Mutations in a minibinder modelled against a Nocardiaceae AbiEii toxin

Target sequence: MLWSDRTQIRLQGDAPQFPIAIVDFDLTNYPGDAAWHLEIGTDLDVATMGSLLLLVNEKKTLIAEALQRAGSPRLQDKMALSMLYADVARTMVDHALRISEFDDEAMYLDETLGATLQELFGRLFPGRSITDIRLAAQESPNLFASQLQAAVKIFEGIA

Starting binder sequence: ESFFFRLSKKYMEKILSIAKKNRGNSKRATREILRILRKILPKDKKVSDRDLYRIAKRIYRIAQ

Predicted structure:
């Protein structure tokens, strides 16, 4: 159980910290009815803190309130946070697979985007190479989406 | 551990104004947005000045 019973939300267990901003999406260029948006940089050698920014729509009170209660979440909050975590993980995986130089054997300094993505892949797909994962995603995208839900263990530990 | 903060309407409107006023001067806009971030971030969070600058730069891009 990586995150469901913790006093803080960790989007990938031991992943480096990154900022989460609550904002009214009507004040941004993002769709006003979207619940969240993850900004991800393309430079794998840049610190994760400067590479990731999660925007959460203030108008979507279910998830905005779940984040505020993440230290002592109710069932509804746990469900919303599990959906957020799953989608953030999916977005990070999809982003990483589009970066051709991203690889198991590349060397990244701690707390960089590259190291964060390598750690994510190692946790979600233990024992599988990034080459094999990239092939699976290309050959069967809909199946890969379901495999990713299983890998993030969506809703695990929620009673 | 992730940290979170609120970009209230008041602060987001200031950020949008900063971005418009400094069109074409991303460094100046980023420094002004950084001053706003220092006001709204939890004071018990230790975030390096370099990381704060990077967050401000990304917020500037969002405000474009």
């Amino acid at each position: 159980m990586l995150w469901s019973d913790r006093t803080q939300i960790r989007l990938q267990g031991d992943a480096p910290q990154f900022p989460i901003a609550i904002v009214d999406f009507d004040l941004t260029n993002y769709p006003g009815d979207a619940a969240w948006h993850l900004e991800i940089g393309t430079d794998l050698d840049v610190a994760t803190m400067g590479s990731l920014l999660l925007l959460v729509n203030e108008k979507k009170t279910l998830i905005a309130e779940a984040l505020q209660r993440a230290g002592s979440p109710r069932l509804q909050d746990k469900m919303a946070l599990s959906m957020l975590y799953a989608d953030v993980a999916r977005t990070m995986v999809d982003h990483a697979l589009r970066i051709s130089e991203f690889d198991d054997e590349a060397m990244y300094l701690d707390e960089t985007l590259g190291a964060t993505l390598q750690e994510l892949f190692g946790r979600l797909f233990p024992g599988r190479s990034i080459t094999d994962i990239r092939l699976a995603a290309q050959e069967s995208p809909n199946l890969f989406a379901s495999q990713l839900q299983a890998a993030v263990k969506i809703f695990e530990g929620i009673a | 551990e992730s940290f979170f903060f609120r970009l209230s309407k008041k602060y987001m409107e200031k950020i949008l104004s900063i971005a418009k006023k400094n069109r074409g001067n991303s460094k100046r806009a980023t420094r002004e947005i950084l001053r706003i971030l220092r006001k709204i971030l939890p004071k018990d969070k230790k975030v390096s000045d370099r990381d704060l600058y990077r967050i401000a730069k990304r917020i500037y891009r969002i405000a474009q």

The target is the nucleotidyltransferase AbiEii toxin of a type IV toxin-antitoxin system from Nocardiaceae, and the binder has 64 residues. All structures and outcomes here are computed predictions, and none has been measured.

The site centres on the target's I20 to V23 strand and a neighbouring surface around M49, G50, L53 and L55. Binder residues F3 to L7, which include a short strand, form backbone hydrogen bonds with target I20 and I22, while binder R6 makes a salt bridge to target E58. The binder's first helix rests on target V23 and L27. Its third helix presents D51, R54, I55, R58 and I62 to the neighbouring surface, where R58 pairs with target E39. Each mutant is made from the running best and compared with it.

Mutant 1. L7->F ranks far worse than the starting design. Binder L7, just past the strand, lies against target A21 and V23 and shares a backbone hydrogen bond with I22. The mutant has no reliable modelled pose, so its contacts are unknown. A rigid aromatic ring may be too bulky for a position so close to the paired backbones. Leucine stays.

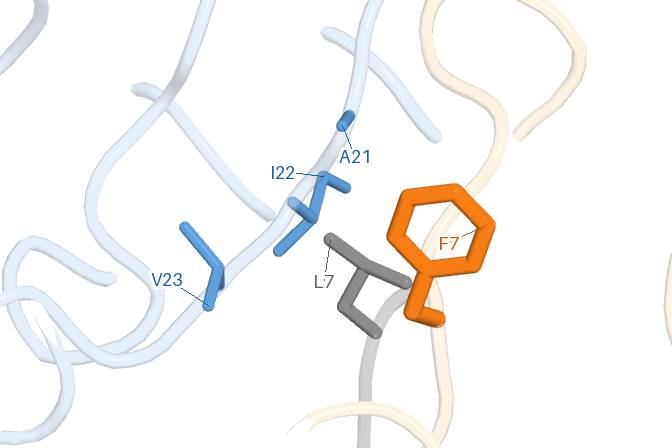
L7->F overlaid on the earlier pose, with the old side chain in gray, the new one in orange and target A21, I22 and V23 in blue. The close-ups each come from a single predicted structure, whose polar contacts are dashed; the discussion ignores those that don't recur across predictions.

Mutant 2. D51->E/I62->L is predicted to destabilize the complex. Both positions are in the third helix, and residue 51 touches target M49 either way. Binder I62 contacts target Y30, E39 and L55, whereas leucine trades E39 for T28 and gains a backbone hydrogen bond with N29. The backbone bond to N29 from binder Q64 gives way to one from R61, and binder F4 loses target I22 and Q68. The altered helix end may disturb the distant strand, but neither mutation is tested alone. The pair is dropped.

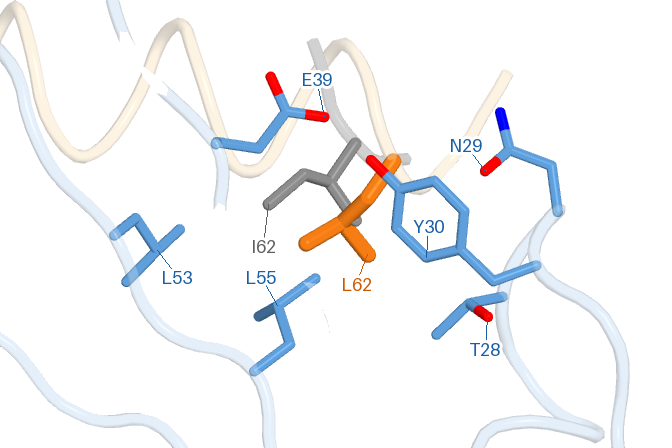
I62->L with target T28, N29, Y30, E39, L53 and L55.

Mutant 3. K46->E ranks about level with the running best. This binder loop residue makes no lasting contact with the target as lysine or glutamate, which probably explains why reversing its charge matters little. The starting design is retained.

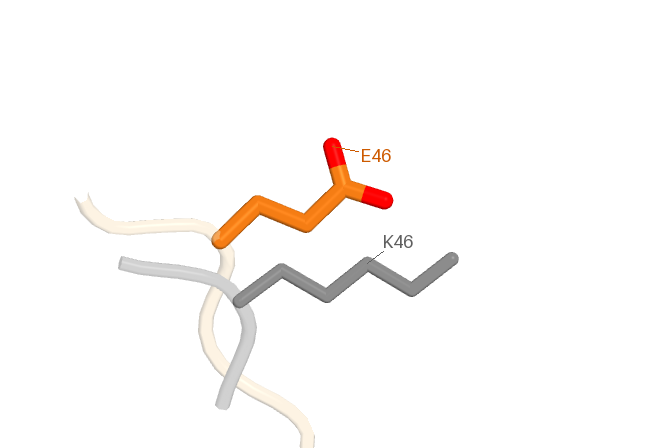
K46->E, with no target residue near enough to be drawn.

Mutant 4. E1->K leaves predicted binding essentially unchanged. The binder's N-terminal glutamate grazes target A15 and Q17, and lysine grazes only Q17. Binder S2 loses its hydrogen bond to the backbone of target F18 at no evident cost, suggesting that this tip contributes little. The mutation is not kept.

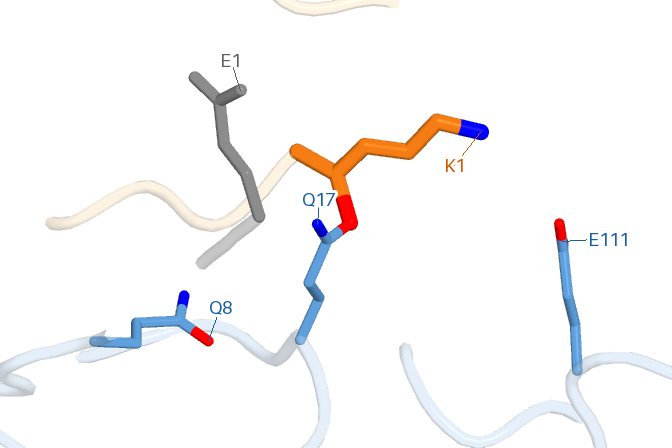
E1->K with target Q8, Q17 and E111.

Mutant 5. R6->E/R58->H is predicted to destabilize the complex severely. In the running best, binder R6 on the strand pairs with target E58, and binder R58 on the third helix pairs with target E39. No dependable pose emerges for the mutant. Glutamate at 6 would face a like charge, and histidine at 58 is shorter and mostly neutral. Either could be responsible, and both are discarded.

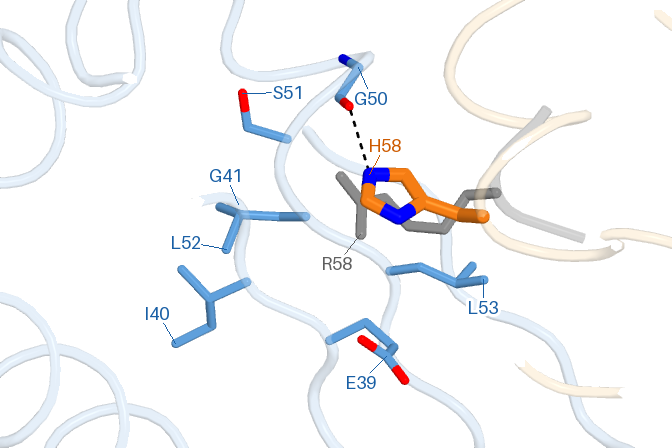
R58->H with target E39 to G41 and G50 to L53.

Mutant 6. R58->Q is predicted to bind more tightly. Arginine lies against target E39 and L53, forming the E39 salt bridge and a hydrogen bond to the G50 backbone. Glutamine instead hydrogen bonds to the backbone of target M49 and L52 and rests on G50 and L53. The pose shifts: binder R54 gains target A47 and M49, binder R61 takes over the bond to G50, and binder S2 loses its bond to F18. A shorter, neutral amide, able to donate and accept hydrogen bonds, appears to suit this exposed backbone well enough to outweigh the lost salt bridge. This mutant becomes the running best.

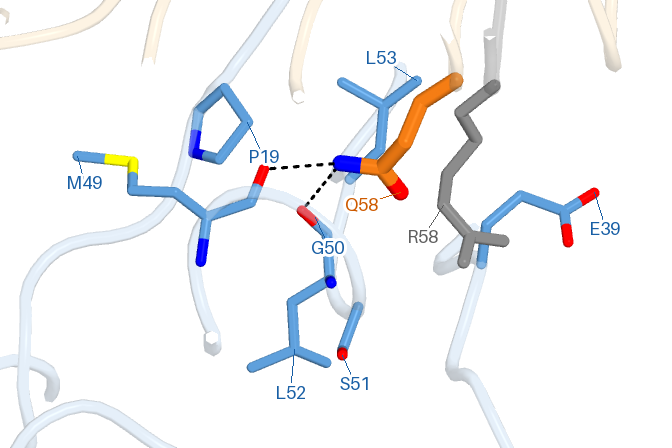
R58->Q with target P19, E39 and M49 to L53.

Mutant 7. S2->F/F3->L makes no appreciable difference to the ranking. In the N-terminal loop, binder F3 covers target F18, P19 and M49, and leucine gives up these contacts while keeping the backbone bond with I20. Residue 2, barely engaged as serine, reaches target I20, L67 and A70 as phenylalanine. Binder L7 also gains target A21, while F4 loses Q68. New hydrophobic packing may offset what is lost, so this does not show that F3 is dispensable. Neither mutation is carried forward.

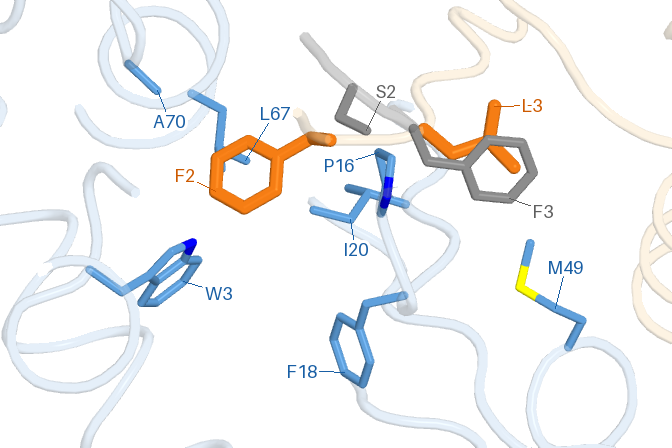
S2->F/F3->L with target W3, P16, F18, I20, M49, L67 and A70.

Mutant 8. R6->N/Q58->D is predicted to bind much more weakly. Asparagine at 6 loses the salt bridge to target E58 and only brushes I22 and Q68. Aspartate at 58 loses the bonds to the M49 and L52 backbone, plausibly because it is shorter and cannot donate a hydrogen bond. Binder R54 leaves target M49, and binder R61 swaps its G50 bond for a salt bridge to target E39. Both mutated positions lose their polar contacts, so the blame cannot be divided. R6 and Q58 remain.

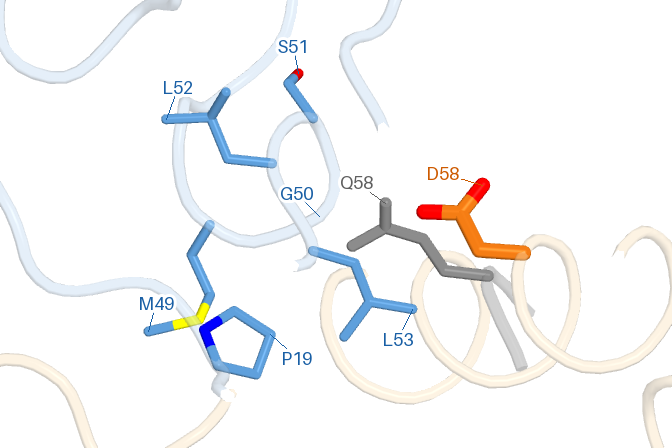
Q58->D with target P19 and M49 to L53.

Mutant 9. E1->G has a neutral effect on predicted stability. Glutamate has no steady partner here, and glycine forms a backbone hydrogen bond with target A15. A bond at a flexible chain end is probably worth little, and the running best is unchanged.

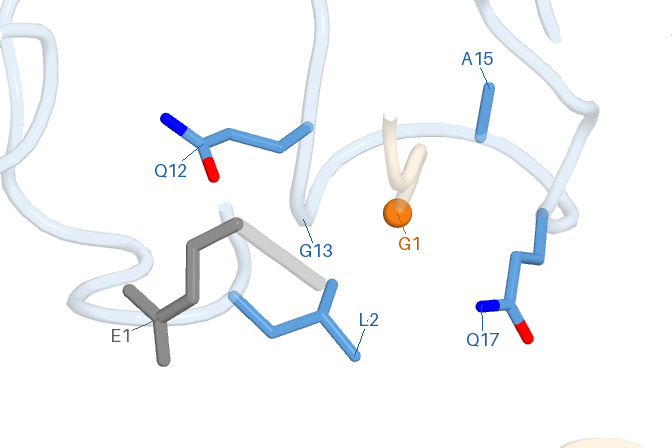
E1->G, with the old binder overlaid on the new pose, near target Q12, G13, A15 and Q17.

Mutant 10. F4->I/L16->F ranks on a par with the running best. On the strand, isoleucine preserves the contacts of binder F4 with target I20, I22 and L67 but loses Q68. In the first helix, binder L16 hardly reaches target L27, whereas phenylalanine lies on T28 and N29. Binder R6 also gains target I22. The hydrophobic patch under position 4 seems to accept a branched side chain, although F16 could be masking a cost. The pair is not adopted.

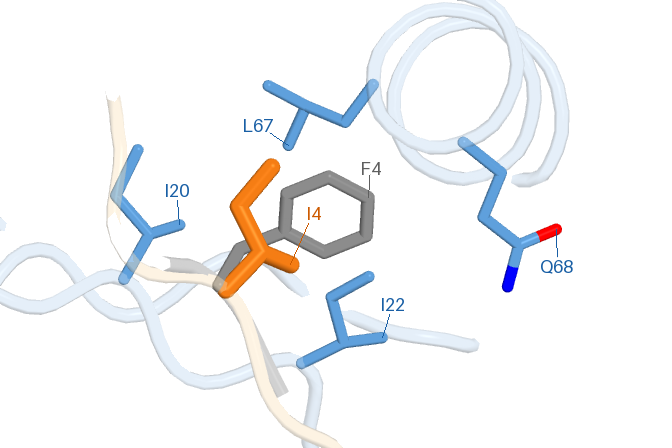
F4->I with target I20, I22, L67 and Q68.

Mutant 11. E1->G/I55->L is predicted to bind about as tightly as the running best. Glycine now forms a backbone bond with target F18, which binder S2 also touches. In the third helix, leucine keeps the contacts of I55 with target P19 and M49 and adds L53. However, binder R54 loses target G50, and binder D51 approaches the like charge of target E111. Since E1->G alone is neutral, either aliphatic residue probably serves at 55. Neither mutation is kept.

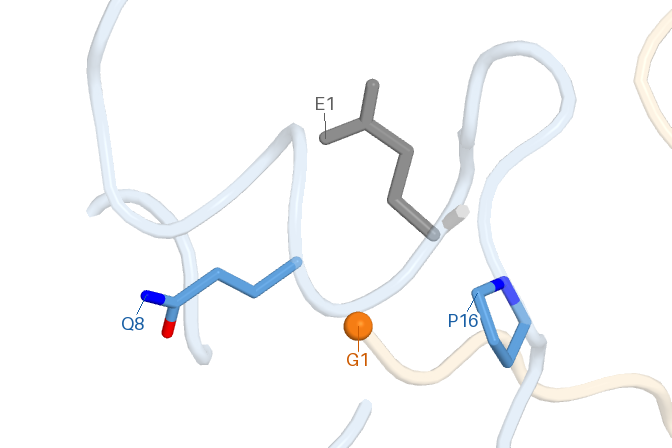
E1->G, with the old binder overlaid on the new pose, near target Q8 and P16.

Mutant 12. Q58->E/I62->V ranks worse. Glutamate keeps the bond to the target's L52 backbone but loses the one to M49, as might be expected when an amide donor is removed. The smaller valine at 62 holds target E39 and L55 but no longer reaches Y30 or L53. Binder R54 and R61 both lose target G50. Either mutation could loosen the third helix, and both are set aside.

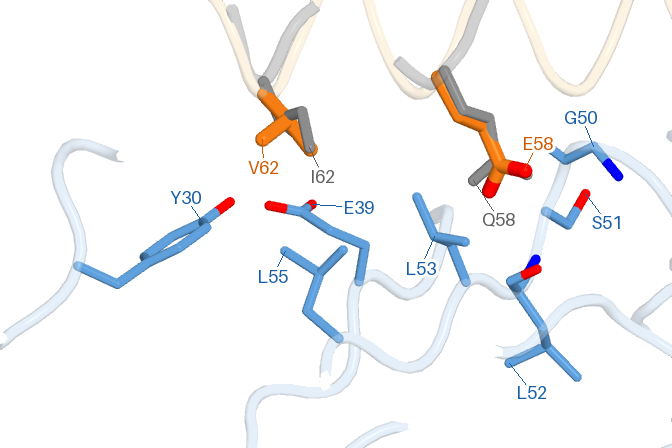
Q58->E/I62->V with target Y30, E39, G50 to L53 and L55.

Mutant 13. E1->D/R6->Q is predicted to destabilize the complex greatly. Binder E1 has no steady contact to lose, whereas R6 supplies the salt bridge to target E58, which neutral glutamine cannot form. The mutant's placement is too uncertain to assign contacts. Position 1 has tolerated lysine and glycine, so losing R6 is the likelier cause, though it is not isolated. The running best stands.

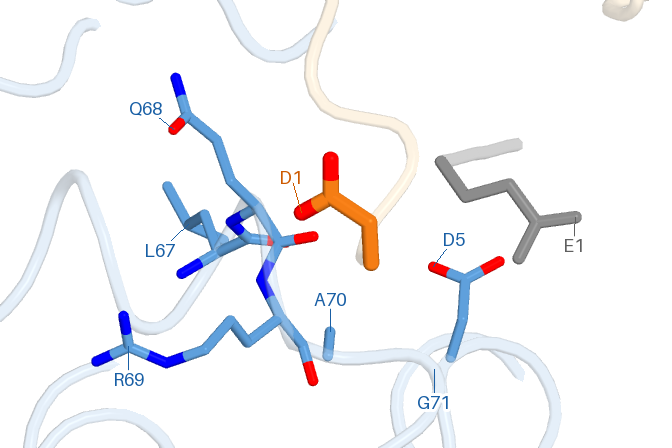
E1->D overlaid on the earlier pose, with target D5 and L67 to G71.

Mutant 14. S2->K/R54->Y is predicted to stabilize the complex. Residue 2 only skims target Q17 as lysine, much as it does as serine. In the third helix, tyrosine contacts target A47, M49 and G50, just as arginine does, so the contacts alone do not explain the gain. A flat ring may cover this small nonpolar patch better than a flexible charged chain, but a contribution from K2 cannot be excluded. Both mutations enter the running best.

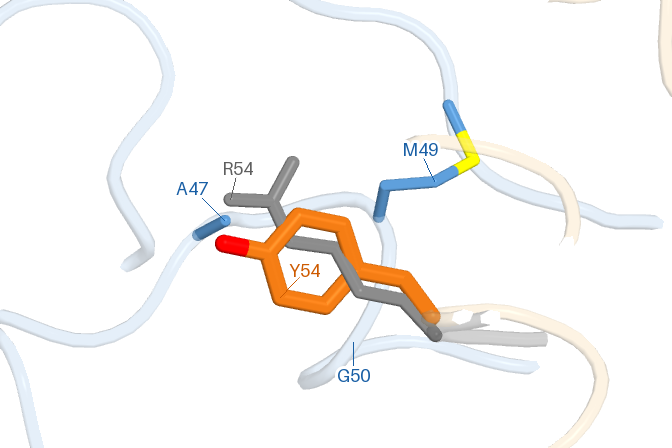
R54->Y with target A47, M49 and G50.

Mutant 15. I62->Y/Q64->I ranks far below the running best. Binder I62 sits on target L53 and L55, while tyrosine leaves both and scarcely touches Y30. At the C-terminus, the backbone bond from binder Q64 to target N29 disappears, and isoleucine finds no stable partner. The ring may fit poorly and displace the helix end, although the two mutations cannot be separated. Both are dropped.

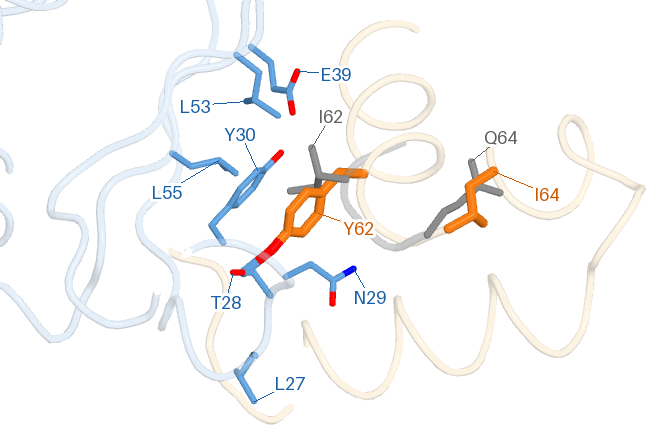
I62->Y/Q64->I with target L27 to Y30, E39, L53 and L55.

Mutant 16. E1->R/F3->Q is predicted to bind more weakly. Residue 1 goes from a glancing contact with target Q12 to no steady contact. Binder F3 lies on target Q17, P19 and M49 and shares a backbone bond with I20, whereas glutamine loses all of these and only grazes target W3. Binder Q58 also loses target S51. Given the tolerance of position 1, the polar residue at 3 is the more probable cause. The pair is not retained.

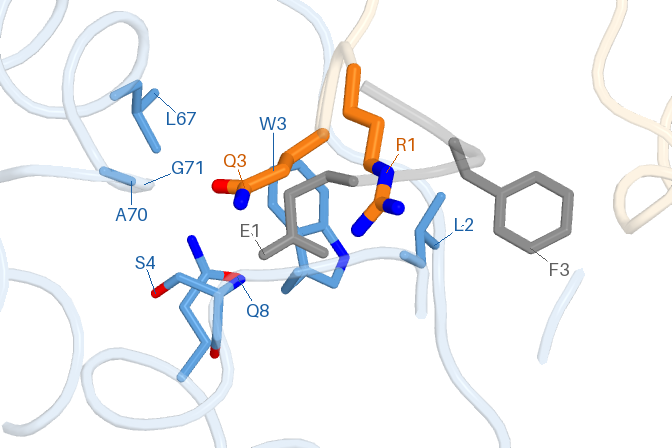
E1->R/F3->Q, with the old binder overlaid on the new pose, near target L2, W3, S4, L67 and A70.

The overall best is mutant 14, carrying S2->K/R54->Y/R58->Q. It ranks far better than the starting design, and its interface is predicted with confidence.

Final binder sequence: EKFFFRLSKKYMEKILSIAKKNRGNSKRATREILRILRKILPKDKKVSDRDLYYIAKQIYRIAQ

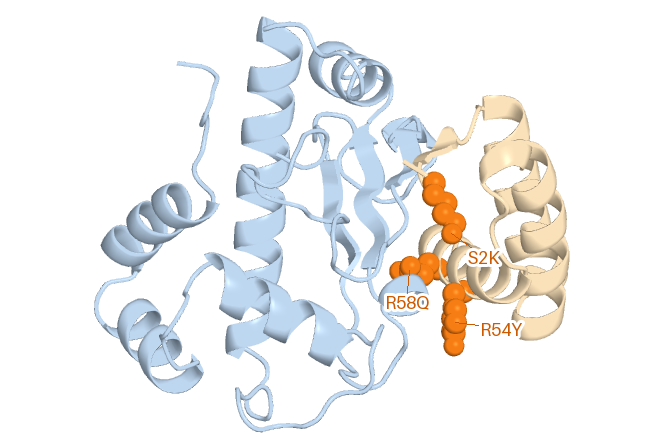
The final complex, with the target in pale blue, the binder in pale orange and side chains that differ from the start as orange spheres.

For this target, the predictions favor a binder strand that pairs with the backbone of target I20 and I22 and carries hydrophobic side chains. Binder F3 covers target P19 and M49, phenylalanine or perhaps isoleucine at 4 covers I20, I22 and L67, and L7 meets V23, where phenylalanine should be avoided. Arginine at 6, opposite target E58, appears important: every mutant lacking it ranks far worse, though each carries a second mutation. Binder F5 on target A21, and K9 and M12 on target L27, complete this side but are untested.

On the third helix, the best-supported preference is glutamine over arginine at 58, bonding to the backbone of target M49 and L52. The top-ranked design also has tyrosine at 54 over target A47 to G50, isoleucine at 55 (leucine seems tolerated), R61 bonded to target G50, and isoleucine at 62 on target L53 and L55. On the evidence of paired mutations only, the predictions disfavor a polar residue at 3, an acid or histidine at 58, and leucine, valine or tyrosine at 62. The substitutions tested alone at binder positions 1 and 46 make little predicted difference.